# Pairing a minibinder with an aldo/keto reductase

The target is an aldo/keto reductase family protein from Pseudomonadota. Its site combines an exposed strand edge with a neighboring helix that carries both greasy and charged side chains.

Target sequence: MQQRTLGPDLSVSVIGLGCMGMSEFYGPRDDEESLAVLRRAADLGVDFLDTADMYGPHHNEELIGRLLAESRAKVKIATKFGIVRKPGEYARSIDNSAGYMRRACEGSLKRLGIERIDLYYVHRIDRKLPIEETMEGLAALHREGKIGHIGLCVNGGAKPGRWAAQK

The starting binder, 72 residues long: MTIIVDSDGTITIIRDDGTVIIHDGKNFDEVFDGITVIVETDDEEDAKRAARAIIKLAEKFAKNIRLIIILQ

The two are predicted to dock like this:
Amino acid sequence: MQQRTLGPDLSVSVIGLGCMGMSEFYGPRDDEESLAVLRRAADLGVDFLDTADMYGPHHNEELIGRLLAESRAKVKIATKFGIVRKPGEYARSIDNSAGYMRRACEGSLKRLGIERIDLYYVHRIDRKLPIEETMEGLAALHREGKIGHIGLCVNGGAKPGRWAAQK
Amino acid sequence: MTIIVDSDGTITIIRDDGTVIIHDGKNFDEVFDGITVIVETDDEEDAKRAARAIIKLAEKFAKNIRLIIILQ
């Protein structure tokens, strides 16, 4: 298993597990089957899980929280905020404000059952909000010890994919 | 690998072996789709500048970029 170093305090396996599918669009949910997959991944040396508060919403983080509560495996957690999704709804909005961010971060910590998120992403950039305000909020969470590293998922625009461009 | 993008479009690539490559930004579109950029800094103002630079870069080239900031 290859390791990728993301800084002096964060080394992760190259094969991380994207967890969206346990909560979204891949057939019937089965929490016990999903937990078995998570346990097997940890046994194989996967020590980096990439989730988001909007997966489910909330269900994916709660599922991972169950793994973390039962396991002695040292697993690094990345999660995300900023796409606002109410339970039972598919409608989404974007909120990168510091107030929302703090509430979202505290919700994620509670659902995961952890005191610190190793890598915390802005899931989608709100172009209407100065990025400096978002960064100031993330830095505050970092100084408080609630997050380790800061991430941004930046989408560059509505350019056709490679498949579409080849047509 | 670490990639730094300055406000003038200059790209600095730091490989895992410590090799530093400075690129003028031309043909960047061919190199950087779906990449992760890692910035290490102890300065919150540098973190803000990096975030702004990566957002501008992603928009300029219509790319998806993940930025990770290790704030020490």

The binder lays its fifth strand along target residues I150 to V154, joined by backbone hydrogen bonds. Its second helix rests against the target helix running from I131 to R143.

Every structure and outcome here is a computer prediction, with no experiment behind it. Each design is built from and compared with the baseline, the best design so far. Substitutions are always in the binder, and the residues they contact are always in the target.

## The second helix and the paired strand

We begin with E59F and A62F. Binder E59 forms a salt bridge with target R127, while A62 only grazes G156. The change is predicted to hurt binding, so the starting design remains the baseline. The binder docks differently, with F62 against A139, H142 and I150 and F59 lacking a regular partner. A large ring in place of a small loop residue may favor this other arrangement.

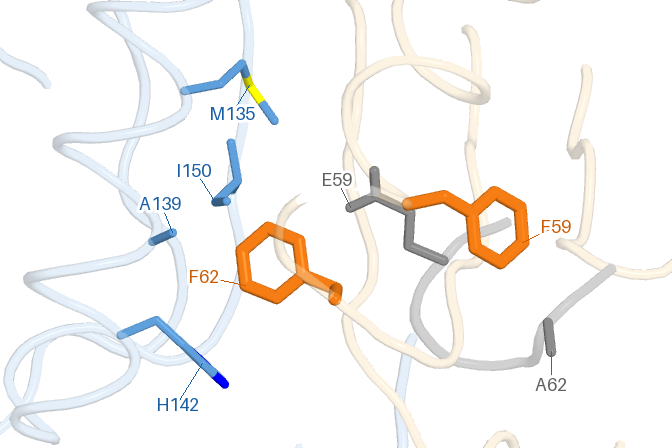
A62F and E59F near target M135, A139, H142 and I150, with the old binder laid onto the new pose, old side chains in gray, new ones in orange and target residues in blue. Throughout, dashed lines are the polar contacts of just the one model drawn; the text goes by what most predictions agree on, which may be fewer bonds.

Next come D29E and I70T. Binder D29 has no lasting contact, and I70 lies against target L6 and H149. The substitutions enhance predicted affinity, and both enter the baseline. T70 touches P8 and H149 and hydrogen-bonds to the histidine, although binder K48 loses touch with M135. Threonine keeps isoleucine's strand-friendly branching and adds a hydroxyl, a plausible source of the gain. E29 stays off the interface, but a contribution from it cannot be excluded.

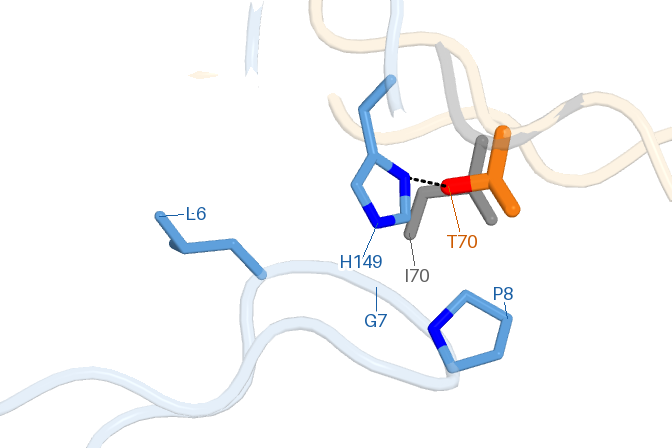
I70T beside target L6, G7, P8 and H149.

R52Y and I69Y alter the helix and strand together. Binder R52 pairs with the charge of target E132, and I69 makes a backbone hydrogen bond to I150. This variant is expected to associate far less readily than the baseline and is dropped. No reliable docking emerges. Tyrosine cannot form the salt bridge and may be too bulky at 69.

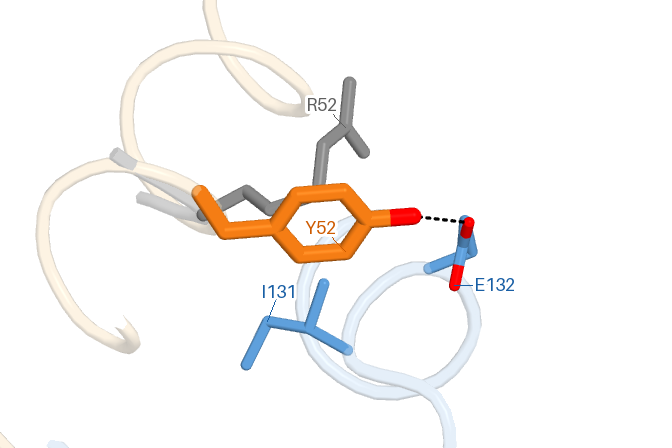
R52Y near target I131 and E132.

R52W and R66V replace two arginines. Besides R52's bridge to target E132, binder R66 bridges to D50, sits near the like charge of K80, and both touches and hydrogen-bonds to Y121. The prediction marks the pair as affinity-reducing, and the baseline stands. W52 leans on I131 and V66 still reaches Y121, but both salt bridges are gone. Greasy contacts seem a poor exchange for them.

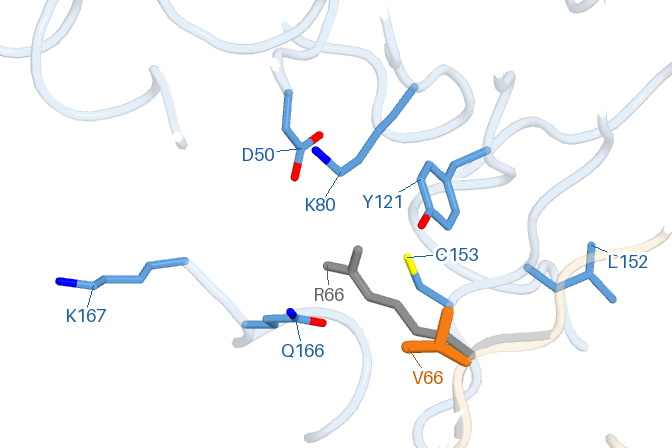
R66V with target D50, K80, Y121 and L152.

N64L and L67V both lie in the paired strand. Binder N64 brushes target V154, N155 and G156, while L67 meets L152 through both side chain and backbone. Much predicted affinity is lost as a result, and neither is kept. The binder shifts, with L64 against N155 and V67 retaining both links to L152. Valine may fill the space less well, though the contacts alone do not explain so large a drop.

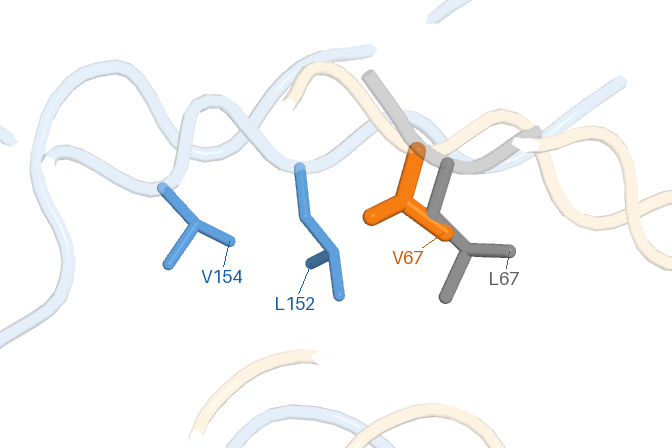
L67V beside target L152 and V154.

I65L and L67W change two residues whose backbones bond to the target, at V154 and L152 respectively. The change is predicted to hurt binding badly and is discarded. The binder has no dependable position. Tryptophan may crowd the seam, and leucine favors strands less than isoleucine does.

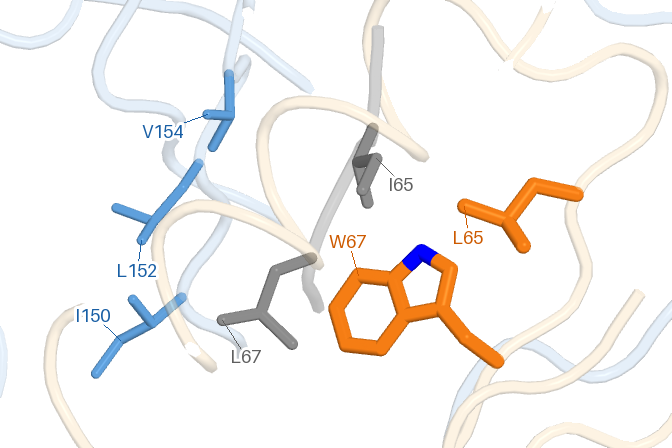
L67W and I65L laid onto the earlier pose, near target I150, L152 and V154.

K48R and I54V are conservative swaps in the helix. Binder K48 lies along target E132 and E136, forming a salt bridge with the latter, and I54 skims V154. The substitutions reduce modelled affinity, so the baseline holds. R48 touches E132 and M135 but misses E136, while V54 still skims V154. The binder shifts, bringing I69 against I150 and separating R66 from D50 and K80. Keeping a positive charge apparently does not guarantee keeping its partner.

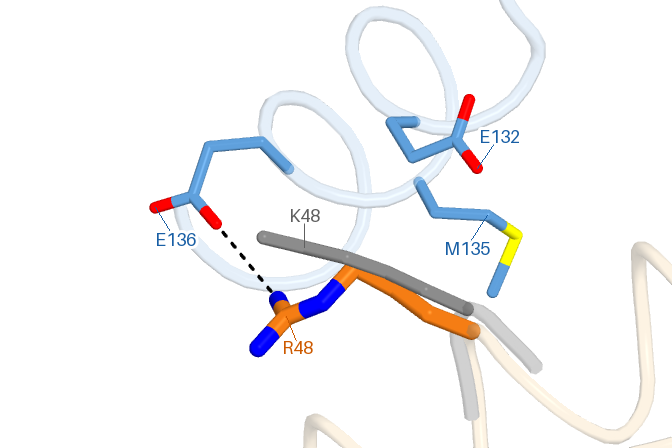
K48R among target E132, M135 and E136.

## Along the strand and its neighbors

N64W, T70H and Q72V span the strand. Binder N64 lightly contacts target V154 to G156, T70 touches P8 and hydrogen-bonds to H149, and Q72 just reaches P8. The variant is predicted to associate much less readily and is set aside. Without a trustworthy structure, we can only suspect that the larger rings fit poorly or that the threonine hydroxyl is missed.

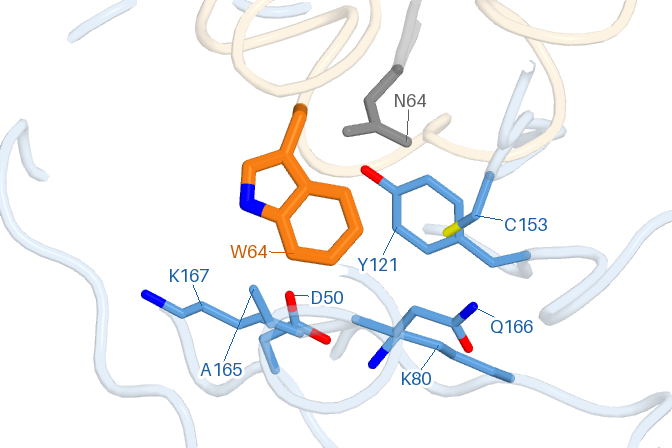
N64W laid onto the earlier pose, near target D50, K80, Y121 and C153.

The next design combines R52N, L67M and I68W. Binder R52 bridges to target E132, L67 rests on L152, and I68 sits against L6 and L119. The computed verdict is strongly affinity-reducing, and the baseline is unchanged. No convincing complex forms in the model. Asparagine gives up the charge pair, and tryptophan may overfill the space that isoleucine occupies.

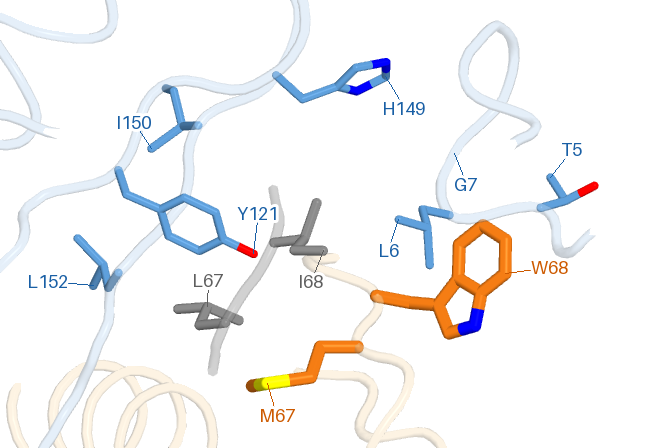
I68W and L67M laid onto the earlier pose, near target L6, Y121, H149 and L152.

I14E, I38T and E59D fall in three separate parts of the binder. I14 has no regular target partner, I38 touches L6, and E59 lies against R127 in a salt bridge. Predicted affinity is gained, and all three carry forward. D59 keeps the bridge and adds a hydrogen bond to the backbone of G157, while T38 only grazes L6 and E14 stays clear. The shorter acid may be well placed to serve both partners, though the three share the credit.

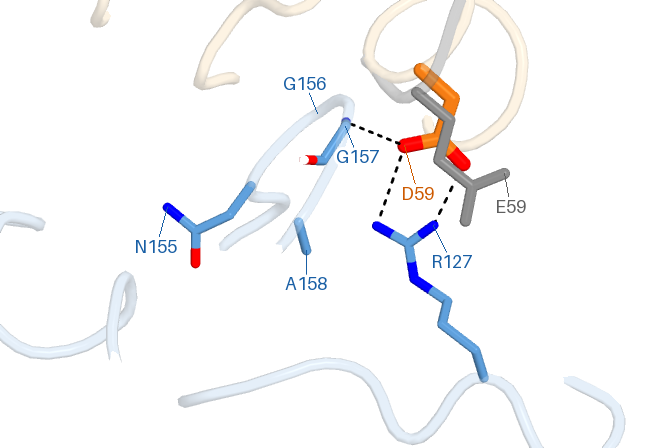
E59D with target R127, N155, G156 and G157.

K48T and L67F remove the lysine that bridges to target E136 and enlarge the leucine beside L152. The change is expected to hurt binding and is not adopted. T48 touches E132 and M135 without a salt bridge, and F67 keeps leucine's links to L152. Binder R52 trades close contact with E132 for I131, I69 reaches I150, and N64 loses a hydrogen bond to N155. As with K48R, the missing E136 bridge is a likely cost.

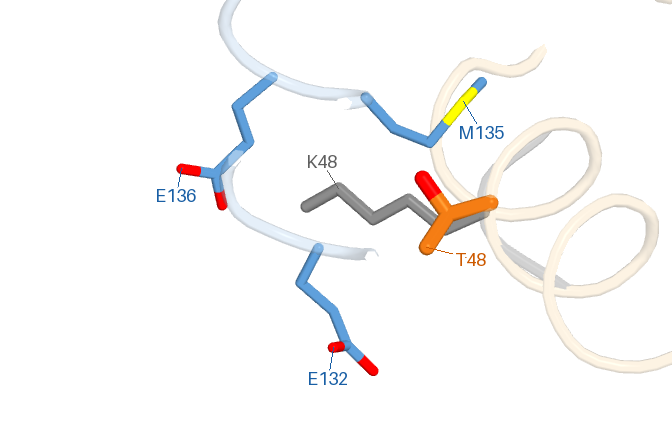
K48T beside target E132, M135 and E136.

E40G, E44R and L71R work on one end of the interface. Binder E40 touches target P8, and E44 touches A139 and bridges to R143. L71 nestles among A139, H142 and I150, its backbone bonded to H142. The substitutions sharply reduce predicted affinity and are dropped. The docking becomes uncertain. Arginine at 44 would face a like charge, and at 71 it would push a charge into a largely greasy niche.

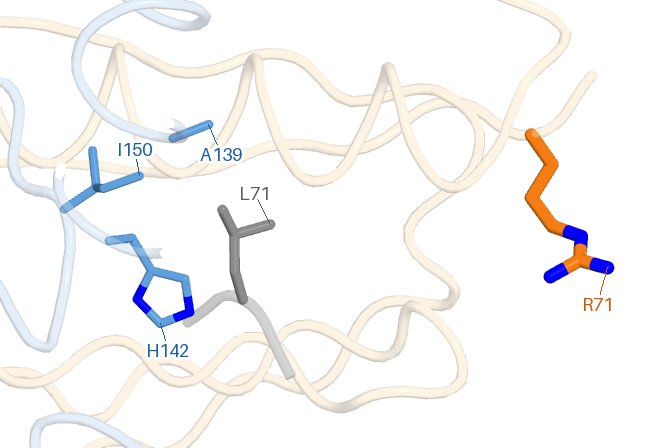
L71R laid onto the earlier pose, near target A139, H142 and I150.

K63R and L67R introduce two arginines. Binder K63 makes a backbone hydrogen bond to target G156, and L67 pairs with L152. The variant should associate far less readily, according to the prediction, so the baseline stays. The model finds no firm placement. K63R is chemically mild, which makes a charge beside L152 the likelier problem.

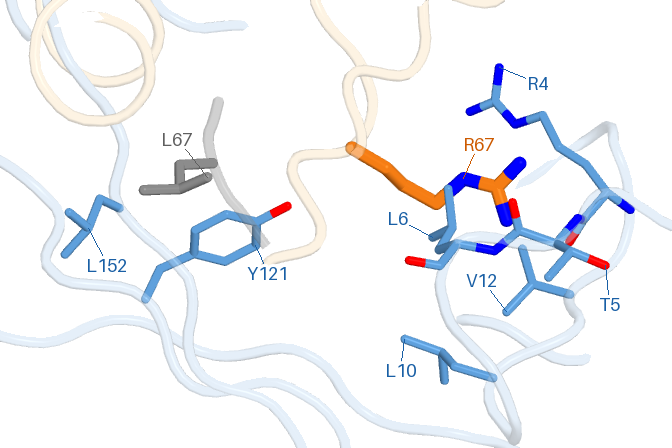
L67R laid onto the earlier pose, with target L6, Y121 and L152 among the residues drawn.

E40V and L67Y alter the binder's contacts with target P8 and L152. The pair is computed to be strongly affinity-reducing and is not kept. V40 still touches P8, and Y67 retains the backbone bond, but its ring lies against V154 instead of L152. Binder A51, I55 and N64 pick up contacts with I131, R127 and N155 respectively. These evidently do not compensate, perhaps because tyrosine fits the seam poorly.

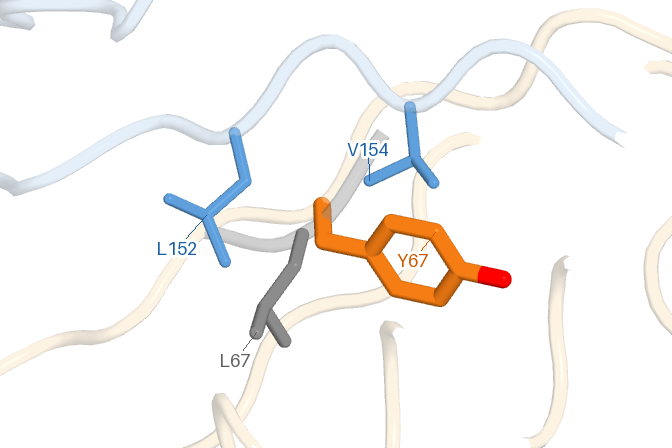
L67Y beside target L152 and V154.

## The binder's outer loop and fourth strand

F32P and I35S change loop residues that have no lasting contact with the target. As a result, predicted affinity is gained, and both join the baseline. Neither new residue engages the target, while binder R52 loses close packing with E132 and R66 its hydrogen bond to Y121. The contacts do not explain the gain, which might come from the binder's own fold.

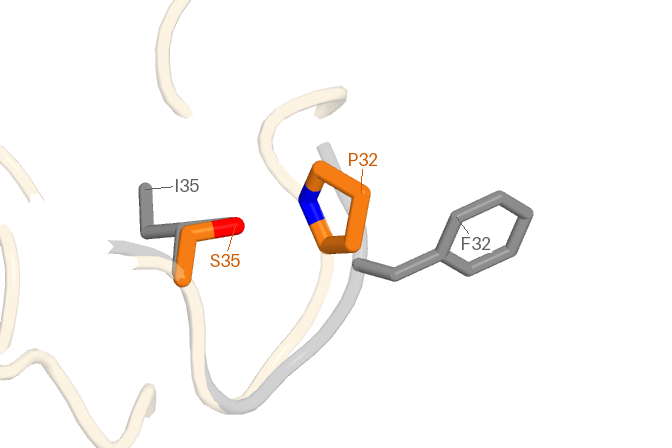
F32P and I35S, with no target residue close enough to draw.

H23A, V39D and E40D follow. Of the old residues, only binder E40 regularly touches the target, at P8. The change is predicted to hurt binding severely and is left behind. None of the new residues holds a contact. Binder E44 ends up near the like charge of E136, and R66 regains its bond to Y121. Aspartate is a poor strand former, so replacing the greasy V39 may disturb the binder's sheet.

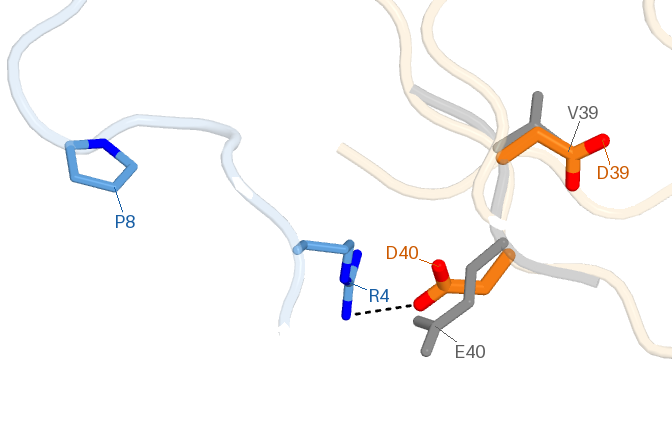
E40D and V39D near target R4 and P8.

## The strand seam and helix ends

I65T and L67R put polar side chains on the binder residues paired with target V154 and L152. The substitutions greatly reduce expected affinity, and the baseline stands. Again there is no credible docking. L67R has now appeared with two different companions and the same result, strengthening the suspicion that charge is unwelcome here.

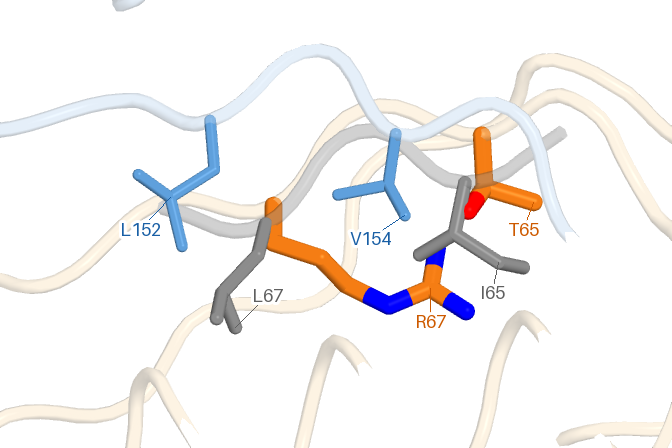
L67R and I65T near target L152 and V154.

A58L and R66G enlarge one side chain and delete another. Binder A58 skims target V154, G156 and G157, while R66 bridges to D50 near K80 and rests on Y121. The variant is modelled to associate much less readily and is discarded. L58 presses against V154, but G66 only brushes L152, G157 and A158. Binder I68 loses L6 as R52 regains close contact with E132. Glycine probably costs both the salt bridge and some strand rigidity.

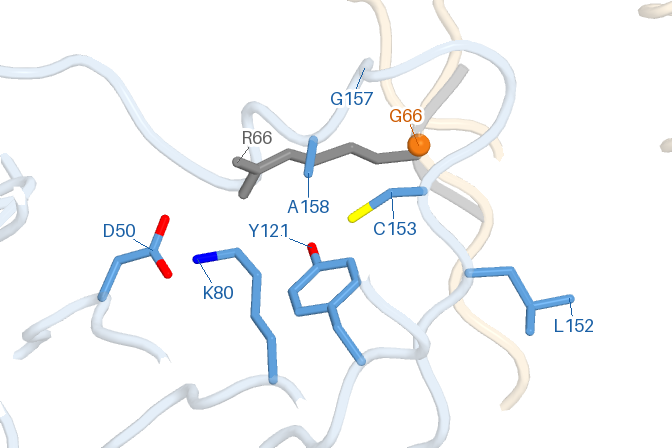
R66G with target D50, K80, Y121 and L152.

E40D, E44L and D59L alter three acids. Binder E40 touches target P8, E44 touches A139 and bridges to R143, and D59 bridges to R127 and bonds to G157. The prediction rates the set as roughly affinity-neutral, so the baseline is retained. D40, L44 and L59 lie against P8, A139 and R127 respectively, without either salt bridge. Binder N64 now hydrogen-bonds to G157 and R66 to Y121, while E45 nears the like charge of E136. Those two bridges appear replaceable, and E40D alone seems unlikely to explain its earlier design's loss.

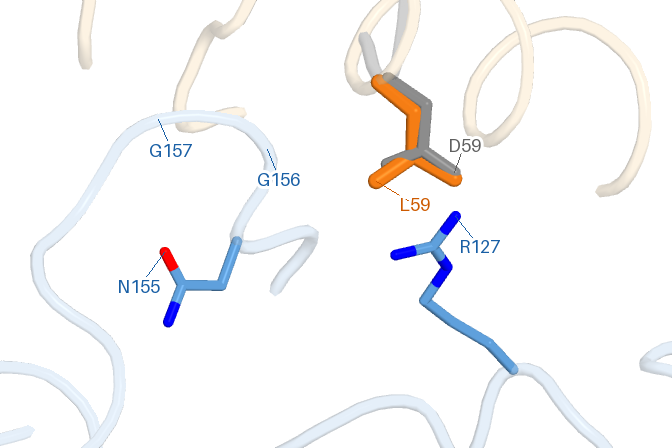
D59L near target R127, N155, G156 and G157.

## What the target wants

The best design carries I14E, D29E, F32P, I35S, I38T, E59D and I70T. It is predicted to bind far better than the start, with a confidently modelled interface.

Its sequence: MTIIVDSDGTITIERDDGTVIIHDGKNFEEVPDGSTVTVETDDEEDAKRAARAIIKLADKFAKNIRLIITLQ

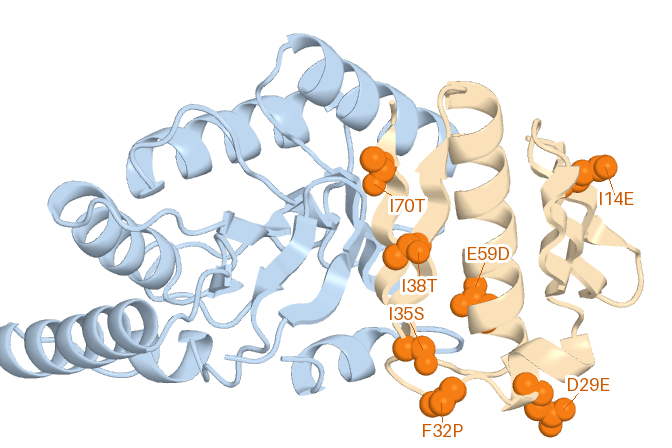
The final complex, with the target pale blue, the binder pale orange and side chains that differ from the start as orange spheres.

Because substitutions always came in groups, single-position lessons remain inferences. The predictions favor a binder strand whose backbone pairs with target G156, V154, L152 and I150, through binder positions 63, 65, 67 and 69. They favor medium-sized aliphatic side chains at 65, 67, 68, 69 and 71, with binder A51 and I55 covering the greasy patch around target M135, I131 and V154. Every design that replaces L67 fares worse.

Around that core, the predictions favor binder K48 facing target E136, R52 facing E132, and R66 facing D50. Threonine at 70 suits H149, and aspartate at 59 suits R127 and G157, although leucines at 44 and 59 are tolerated in one combination. Polar residues or proline at the noncontacting positions 14, 32 and 35 also accompany predicted gains.

The models argue against bulky aromatics along the paired strand, positive charge at 67 or 71, aspartate at 39, and giving up the basic side chains that meet the target's acids.